Nanobody edits against aspartate 1-decarboxylase

The target was aspartate 1-decarboxylase from Rhodospirillales, possibly a single domain of it.

Target sequence: MIMRSVMAVKLHGLCVTRCELLYSGSITLPPPIMESAQLSYGDMVSIYNFNNGARYDTYVIEGSDDKTIGINGPSARLCYKGDRIVVAQYVVTDEKINPRVLFFDDQNREVEFESVF

Starting nanobody, numbered sequentially along the chain: QVKLEESGGGLVQAGGSLRLSCAASGRTDIINLMGWFRQTPGKERELVAAILLDDGFTHYADSVKGRFTISRDNAKSTVYLQMNSLKPEDTAVYYCAAVDFLRRESYWGPGTQVTVSS

In silico complex, binder last:
Amino acid sequence: MIMRSVMAVKLHGLCVTRCELLYSGSITLPPPIMESAQLSYGDMVSIYNFNNGARYDTYVIEGSDDKTIGINGPSARLCYKGDRIVVAQYVVTDEKINPRVLFFDDQNREVEFESVF
Amino acid sequence: QVKLEESGGGLVQAGGSLRLSCAASGRTDIINLMGWFRQTPGKERELVAAILLDDGFTHYADSVKGRFTISRDNAKSTVYLQMNSLKPEDTAVYYCAAVDFLRRESYWGPGTQVTVSS
Repeated sequence: MIMRSVMAVKLHGLCVTRCELLYSGSITLPPPIMESAQLSYGDMVSIYNFNNGARYDTYVIEGSDDKTIGINGPSARLCYKGDRIVVAQYVVTDEKINPRVLFFDDQNREVEFESVF
Repeated sequence: QVKLEESGGGLVQAGGSLRLSCAASGRTDIINLMGWFRQTPGKERELVAAILLDDGFTHYADSVKGRFTISRDNAKSTVYLQMNSLKPEDTAVYYCAAVDFLRRESYWGPGTQVTVSS
């Protein structure tokens, strides 16, 4: 049995709405997005920033509203409000899995893949 | 500026195969996603297949899944659509499309006709 790290979730094109340097390191995600992605509080995720190329890991915390994408803690030095990001979760498994890839509009609402075009 | 040019269309008998190509030129470094749409007269354009250029993730319409394969050659800034087991229902103009996520812009080719005869 060979266990491999494989991507299970990819949230493509989220817009950062808040950067909070003086907070514990995390990413704040809206509850609707967490539900669609099947992400839970404390899940480790990787963040990839389209605007500046930064890549780092953090963990998910649940937001109190449906709109806030917050980069919290030292990672706030790696983003500006309005930056576009990918949030990816990797899992270790010996099974073949189909990743859940979700796309978002300028207001962080989930959209159908066709609407990206 | 990004320009897309399709090739490989034509007439084929049902059960046959065609391979479409879409070559991108200009500022191809800004393109994140490419795909194929098709349109028949009197109907709306529909997504056929798409590929993310960074990791190769692919998406297919249910109607072509298992028969069509999208692929990429990033060095040539080209994507391909291999169309197997063609049916008369696949007859359409096929359009290549490309997306720049950062600028929220999309680009479209002029289209190439695919005709599948009975």

All structures and outcomes here were computed rather than measured, and real binding may differ.

The first candidate changed L to I at position 102, in CDR3, which was predicted to be harmless. Leucine had rested against the target's N51, and isoleucine also reached F50. The added contact brought no clear gain, so the starting design remained the parent.

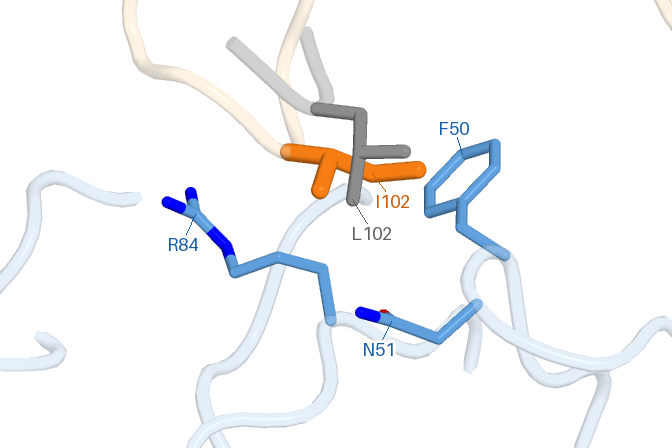
L to I at 102 near target F50, N51 and R84, with the old side chain gray, the new one orange and the target blue. Each close-up shows one of several predicted models, with close polar atoms joined by dashes; only those that persist from model to model count as bonds in the text.

Changing H to W at position 59, in CDR2, left the modelled interface about as good as before. Both rings lay against the target's F113, and the binder's framework L47 gained contact with F117. The larger ring fitted, but was not kept.

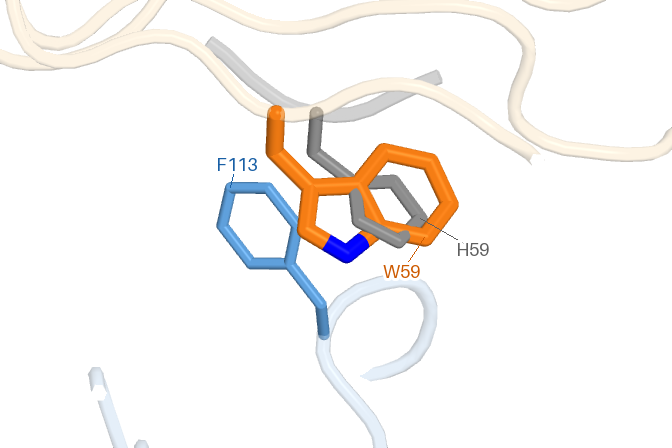
H to W at 59 beside target F113.

The next candidate combined R to H at position 104 with S to Y at position 106, both in CDR3. It underperformed badly in silico and could not be placed reliably on the target. The binder's R104 had formed a salt bridge with the target's D106, despite lying near the like-charged R84, while its S106 only grazed F117. Losing the charge pair or adding a bulky ring could each have been responsible.

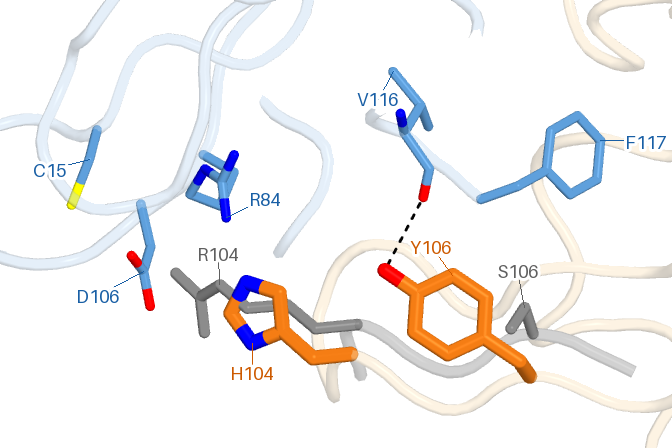
R to H at 104 and S to Y at 106, with target R84, D106 and F117.

With G to S at position 35 in CDR1 and D to Y at position 54 in CDR2, the modelled interface deteriorated sharply, leaving no trustworthy pose. The binder's D54 had paired with the target's K10, a salt bridge that tyrosine cannot make. G35 sat at the edge of the target's F117, where even serine may have been crowded. The two effects could not be separated.

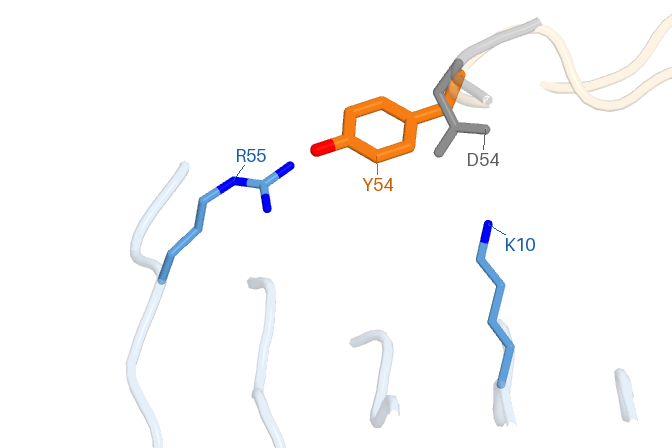
D to Y at 54 near target K10 and R55, with the variant overlaid on the parent's pose.

An edit of F to R at position 57, in CDR2, was computed to be unfavorable. Phenylalanine had packed against the target's V101, whereas arginine only brushed V101 and F113. The binder's H59 gained a hydrogen bond to E114 and L52 reached F113, but D55 lost its salt bridge to K10, and L33 and A50 lost packing on V116 and F113, respectively. A flexible, charged side chain seemed a poor substitute for a ring on this nonpolar spot.

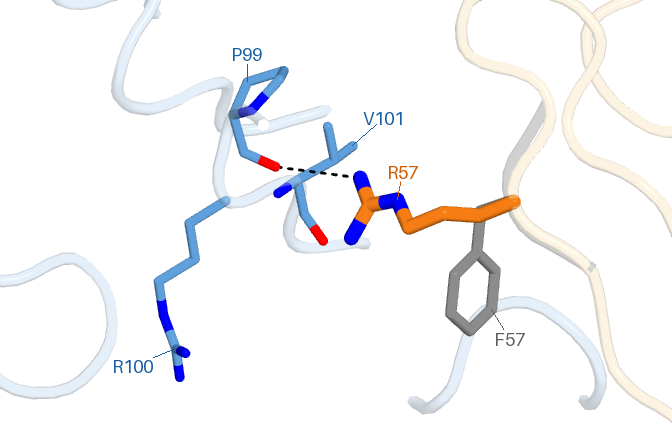
F to R at 57 near target P99, R100 and V101, with the parent overlaid on the new pose.

Pairing F to Y at position 57 with E to N at position 105, in CDR3, was predicted to be tolerated, without benefit. Tyrosine preserved the ring contact with the target's V101, and neither residue at 105 touched the target consistently. The binder's F101 also reached F103, but the parent stayed.

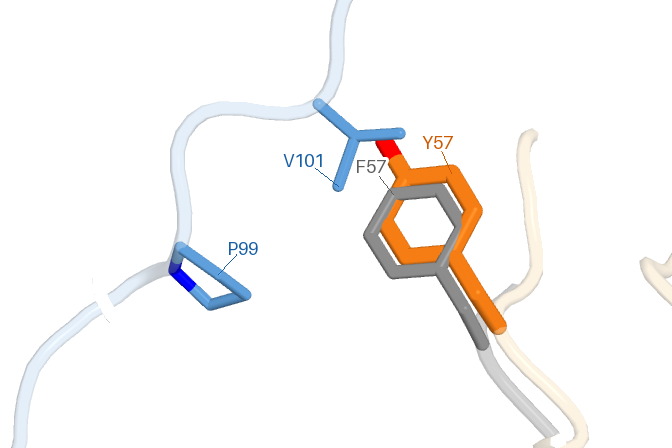
F to Y at 57 beside target P99 and V101.

F to Y at position 57 together with H to W at position 59 performed much like the parent in silico. The rings kept their respective target partners, V101 and F113, and the binder's L47 again reached F117. Enlarging both conferred no evident advantage.

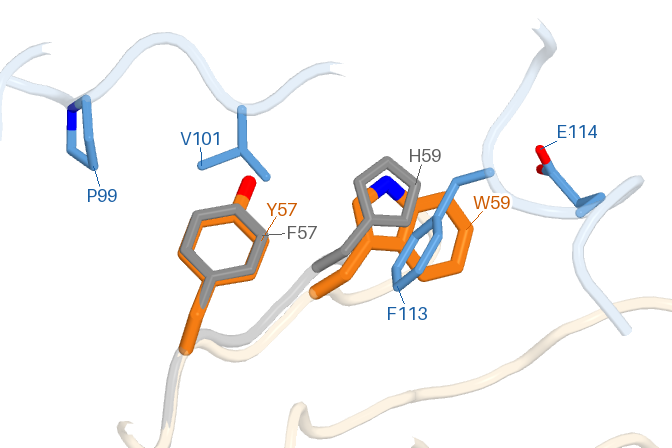
F to Y at 57 and H to W at 59, with target V101, F113 and E114.

Another candidate joined F to Y at position 57 to E to K at position 105, and was computed to be neutral. Y57 still lay on the target's V101. The charge reversal at 105 probably mattered little because that side chain had no stable target partner.

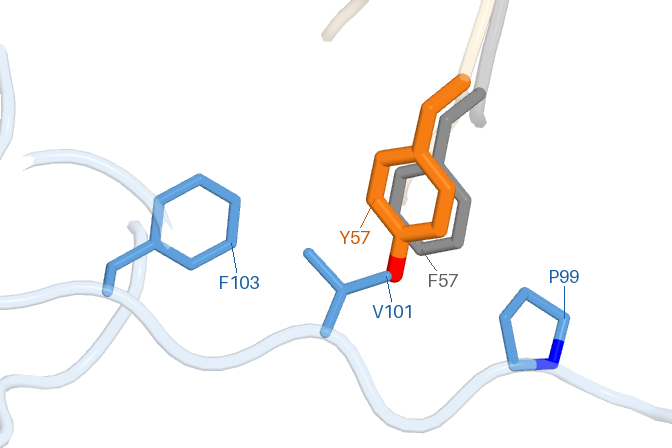
F to Y at 57 near target P99, V101 and F103.

In CDR3, V to L at position 99 with F to Y at position 101 was predicted to be harmful. L99 retained valine's contacts with the target's V116 and F117. The binder's F101 had packed against H12, F50 and V116; tyrosine traded F50 for G13 and hydrogen-bonded to the target backbone at H12 and F104. The binder's L33 also lost V116. The new hydrogen bonds apparently did not offset the altered packing, though either edit could have been at fault.

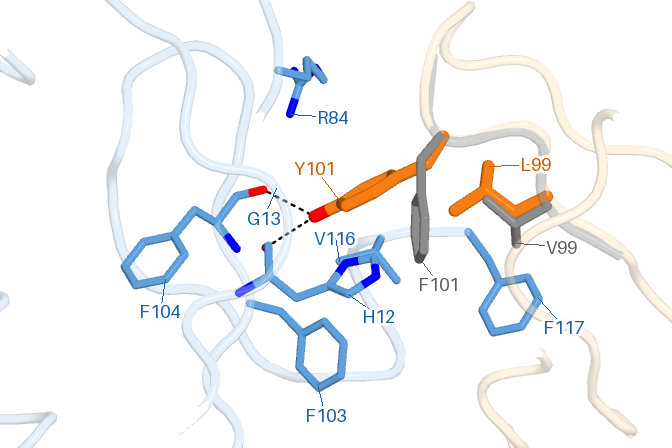
V to L at 99 and F to Y at 101, with target H12, G13, F104, V116 and F117.

On its own, F to Y at position 57 made no appreciable difference to the modelled interface. Contact with the target's V101 persisted, suggesting that the ring did the work and the hydroxyl added little. The edit was not retained.

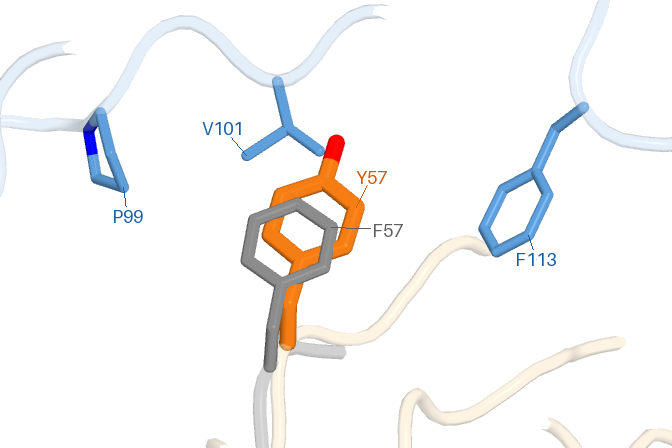
F to Y at 57 with target P99, V101 and F113.

L to R at position 52, in CDR2, combined with R to N at position 104 was predicted to be severely damaging, and no dependable pose emerged. The binder's L52 had nestled against the target's H12 and F103. Arginine there would bring positive charge to a ring-lined patch near K10, while asparagine at 104 would forfeit the salt bridge to the target's D106. Either was a plausible cause.

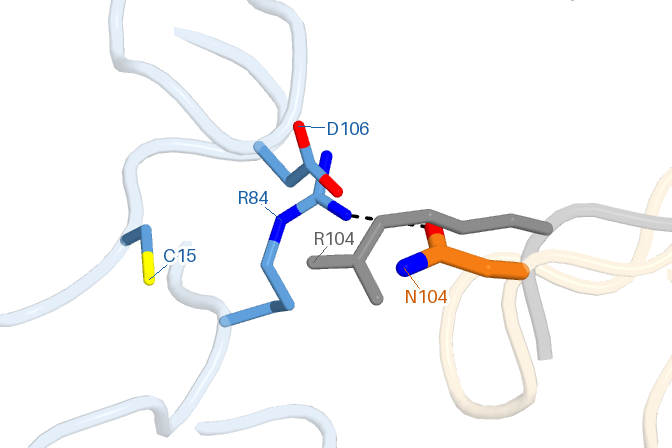
R to N at 104 near target C15, R84 and D106.

The candidate carrying V to I at position 99 and S to K at position 106 underperformed in silico, with its placement uncertain. The binder's V99 had packed on the target's V116 and F117, and its S106 lay at the margin of F117. Larger side chains may have crowded this end of the target.

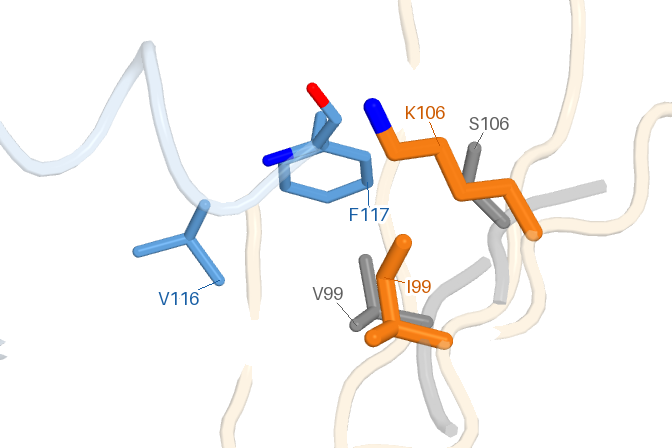
V to I at 99 and S to K at 106, beside target V116 and F117.

Combining L to R at position 52 with V to I at position 99 was computed to be highly unfavorable, again without a reliable pose. Both original residues had made hydrophobic contacts, L52 with the target's H12 and F103 and V99 with V116 and F117. Each edit had now appeared in different unfavorable pairs, but neither had been tested alone.

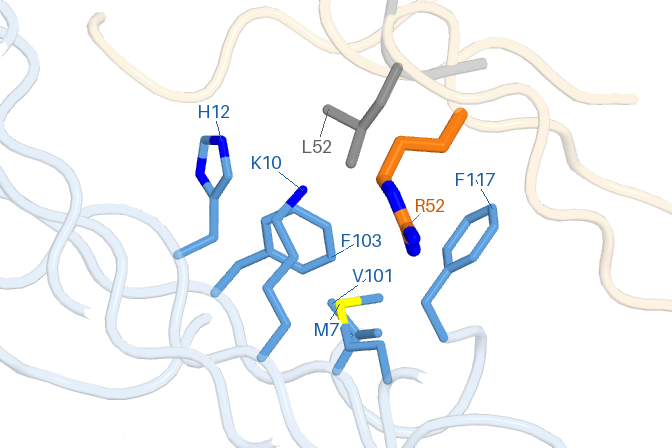
L to R at 52 among target K10, H12 and F103.

When F to L at position 101 accompanied L to I at position 102, the modelled interface improved. L101 gave up the target's H12 and V116, kept F50 and made a backbone hydrogen bond to R84. I102 touched F50 as well as N51, and the binder's L52 gained K10 and F113. Since I102 alone had been neutral, the smaller residue at 101 probably helped, alone or with its neighbor, perhaps by letting the loops settle differently. This candidate became the parent.

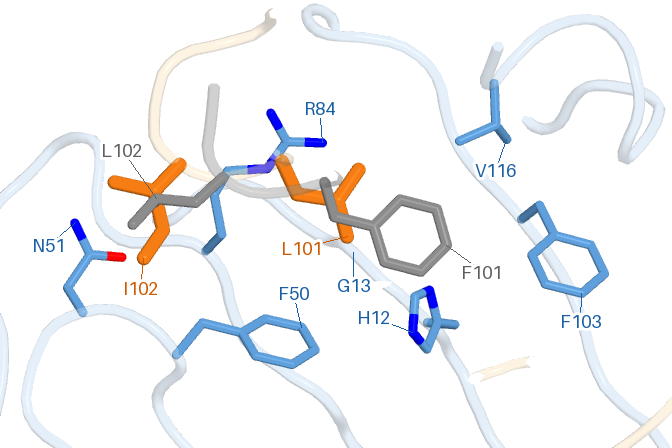
F to L at 101 and L to I at 102, with target H12, F50, N51, R84 and V116.

On that parent, H to W at position 59 plus E to N at position 105 was predicted to be advantageous. W59 lay against the target's F113, the binder's L47 gained F117, and N105 had no lasting target contact. Both edits had appeared in neutral candidates earlier, with the same contacts, so the contacts did not explain the gain. The pairing or the altered CDR3 may have mattered. Both were carried forward.

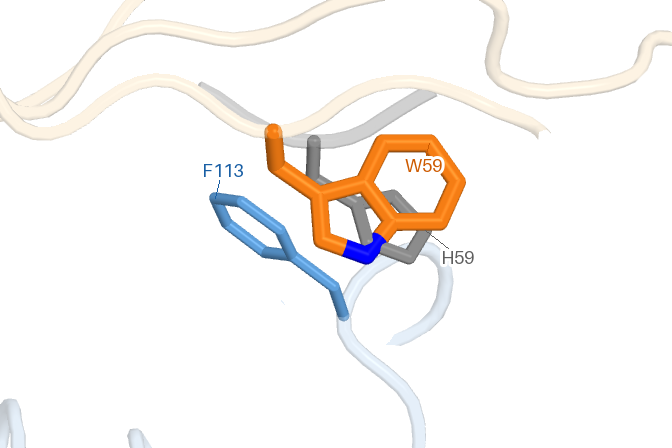
H to W at 59 against target F113.

A to G at position 50, in CDR2, outperformed the new parent in silico. Alanine had packed against the target's F113 and F117, whereas glycine scarcely met F113. Removing the methyl group may have given those rings room among the surrounding binder side chains, although no new contact confirmed this. G50 was kept.

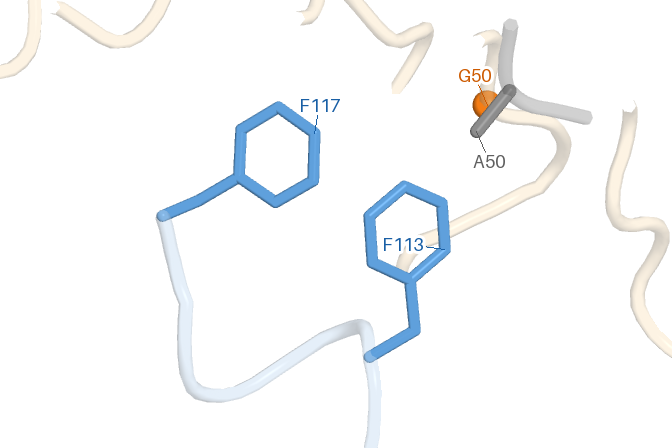
A to G at 50 beside target F113 and F117.

In CDR1, N to G at position 32 with G to D at position 35 was computed to be strongly unfavorable, and the pose became unreliable. The binder's N32 had only skimmed the target's F50, and G35 its F117. A carboxylate beside that hydrophobic ring would probably be costly to bury, though added flexibility at 32 could also have contributed. The parent was unchanged.

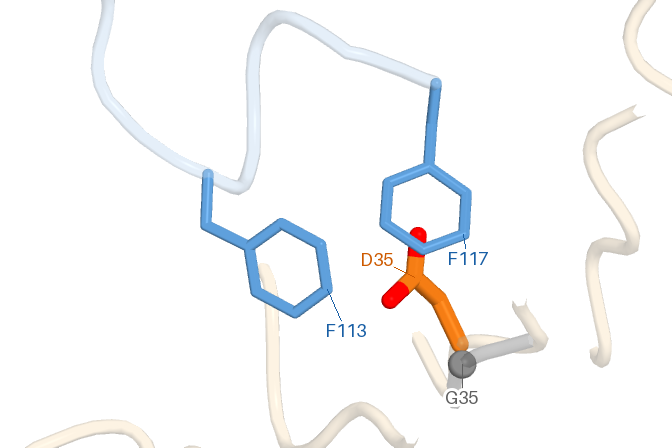
G to D at 35 near target F113 and F117, with the variant overlaid on the parent's pose.

The best design therefore carried G50, W59, L101, I102 and N105. It far outperformed the starting nanobody in silico, and its interface was predicted with confidence.

Final sequence: QVKLEESGGGLVQAGGSLRLSCAASGRTDIINLMGWFRQTPGKERELVAGILLDDGFTWYADSVKGRFTISRDNAKSTVYLQMNSLKPEDTAVYYCAAVDLIRRNSYWGPGTQVTVSS

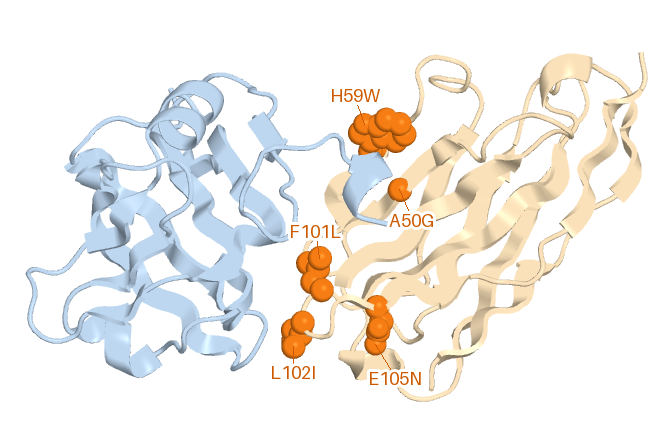
The final complex, with the target pale blue, the binder pale orange and side chains that differ from the start as orange spheres.

Overall, the predictions favored hydrophobic cover for the target's F113, V116 and F117, supplied by binder L33, F37, L47, W59, A97 and V99, with glycine at 50 apparently leaving useful room. They also favored binder L52 against the target's H12 and F103, an aromatic ring at 57 against V101, and aliphatic L101 and I102 at F50. The best design retained salt bridges from binder D54 and D55 to the target's K10, and from binder R104 to the target's D106, while position 105 accepted varied polar residues.

The clearest edit to avoid was arginine at binder position 57. On the weaker evidence of paired edits, the predictions also disfavored arginine at 52, tyrosine at 101, removing the charge at 54 or 104, and enlarging 35, 99 or 106 beside the target's F117.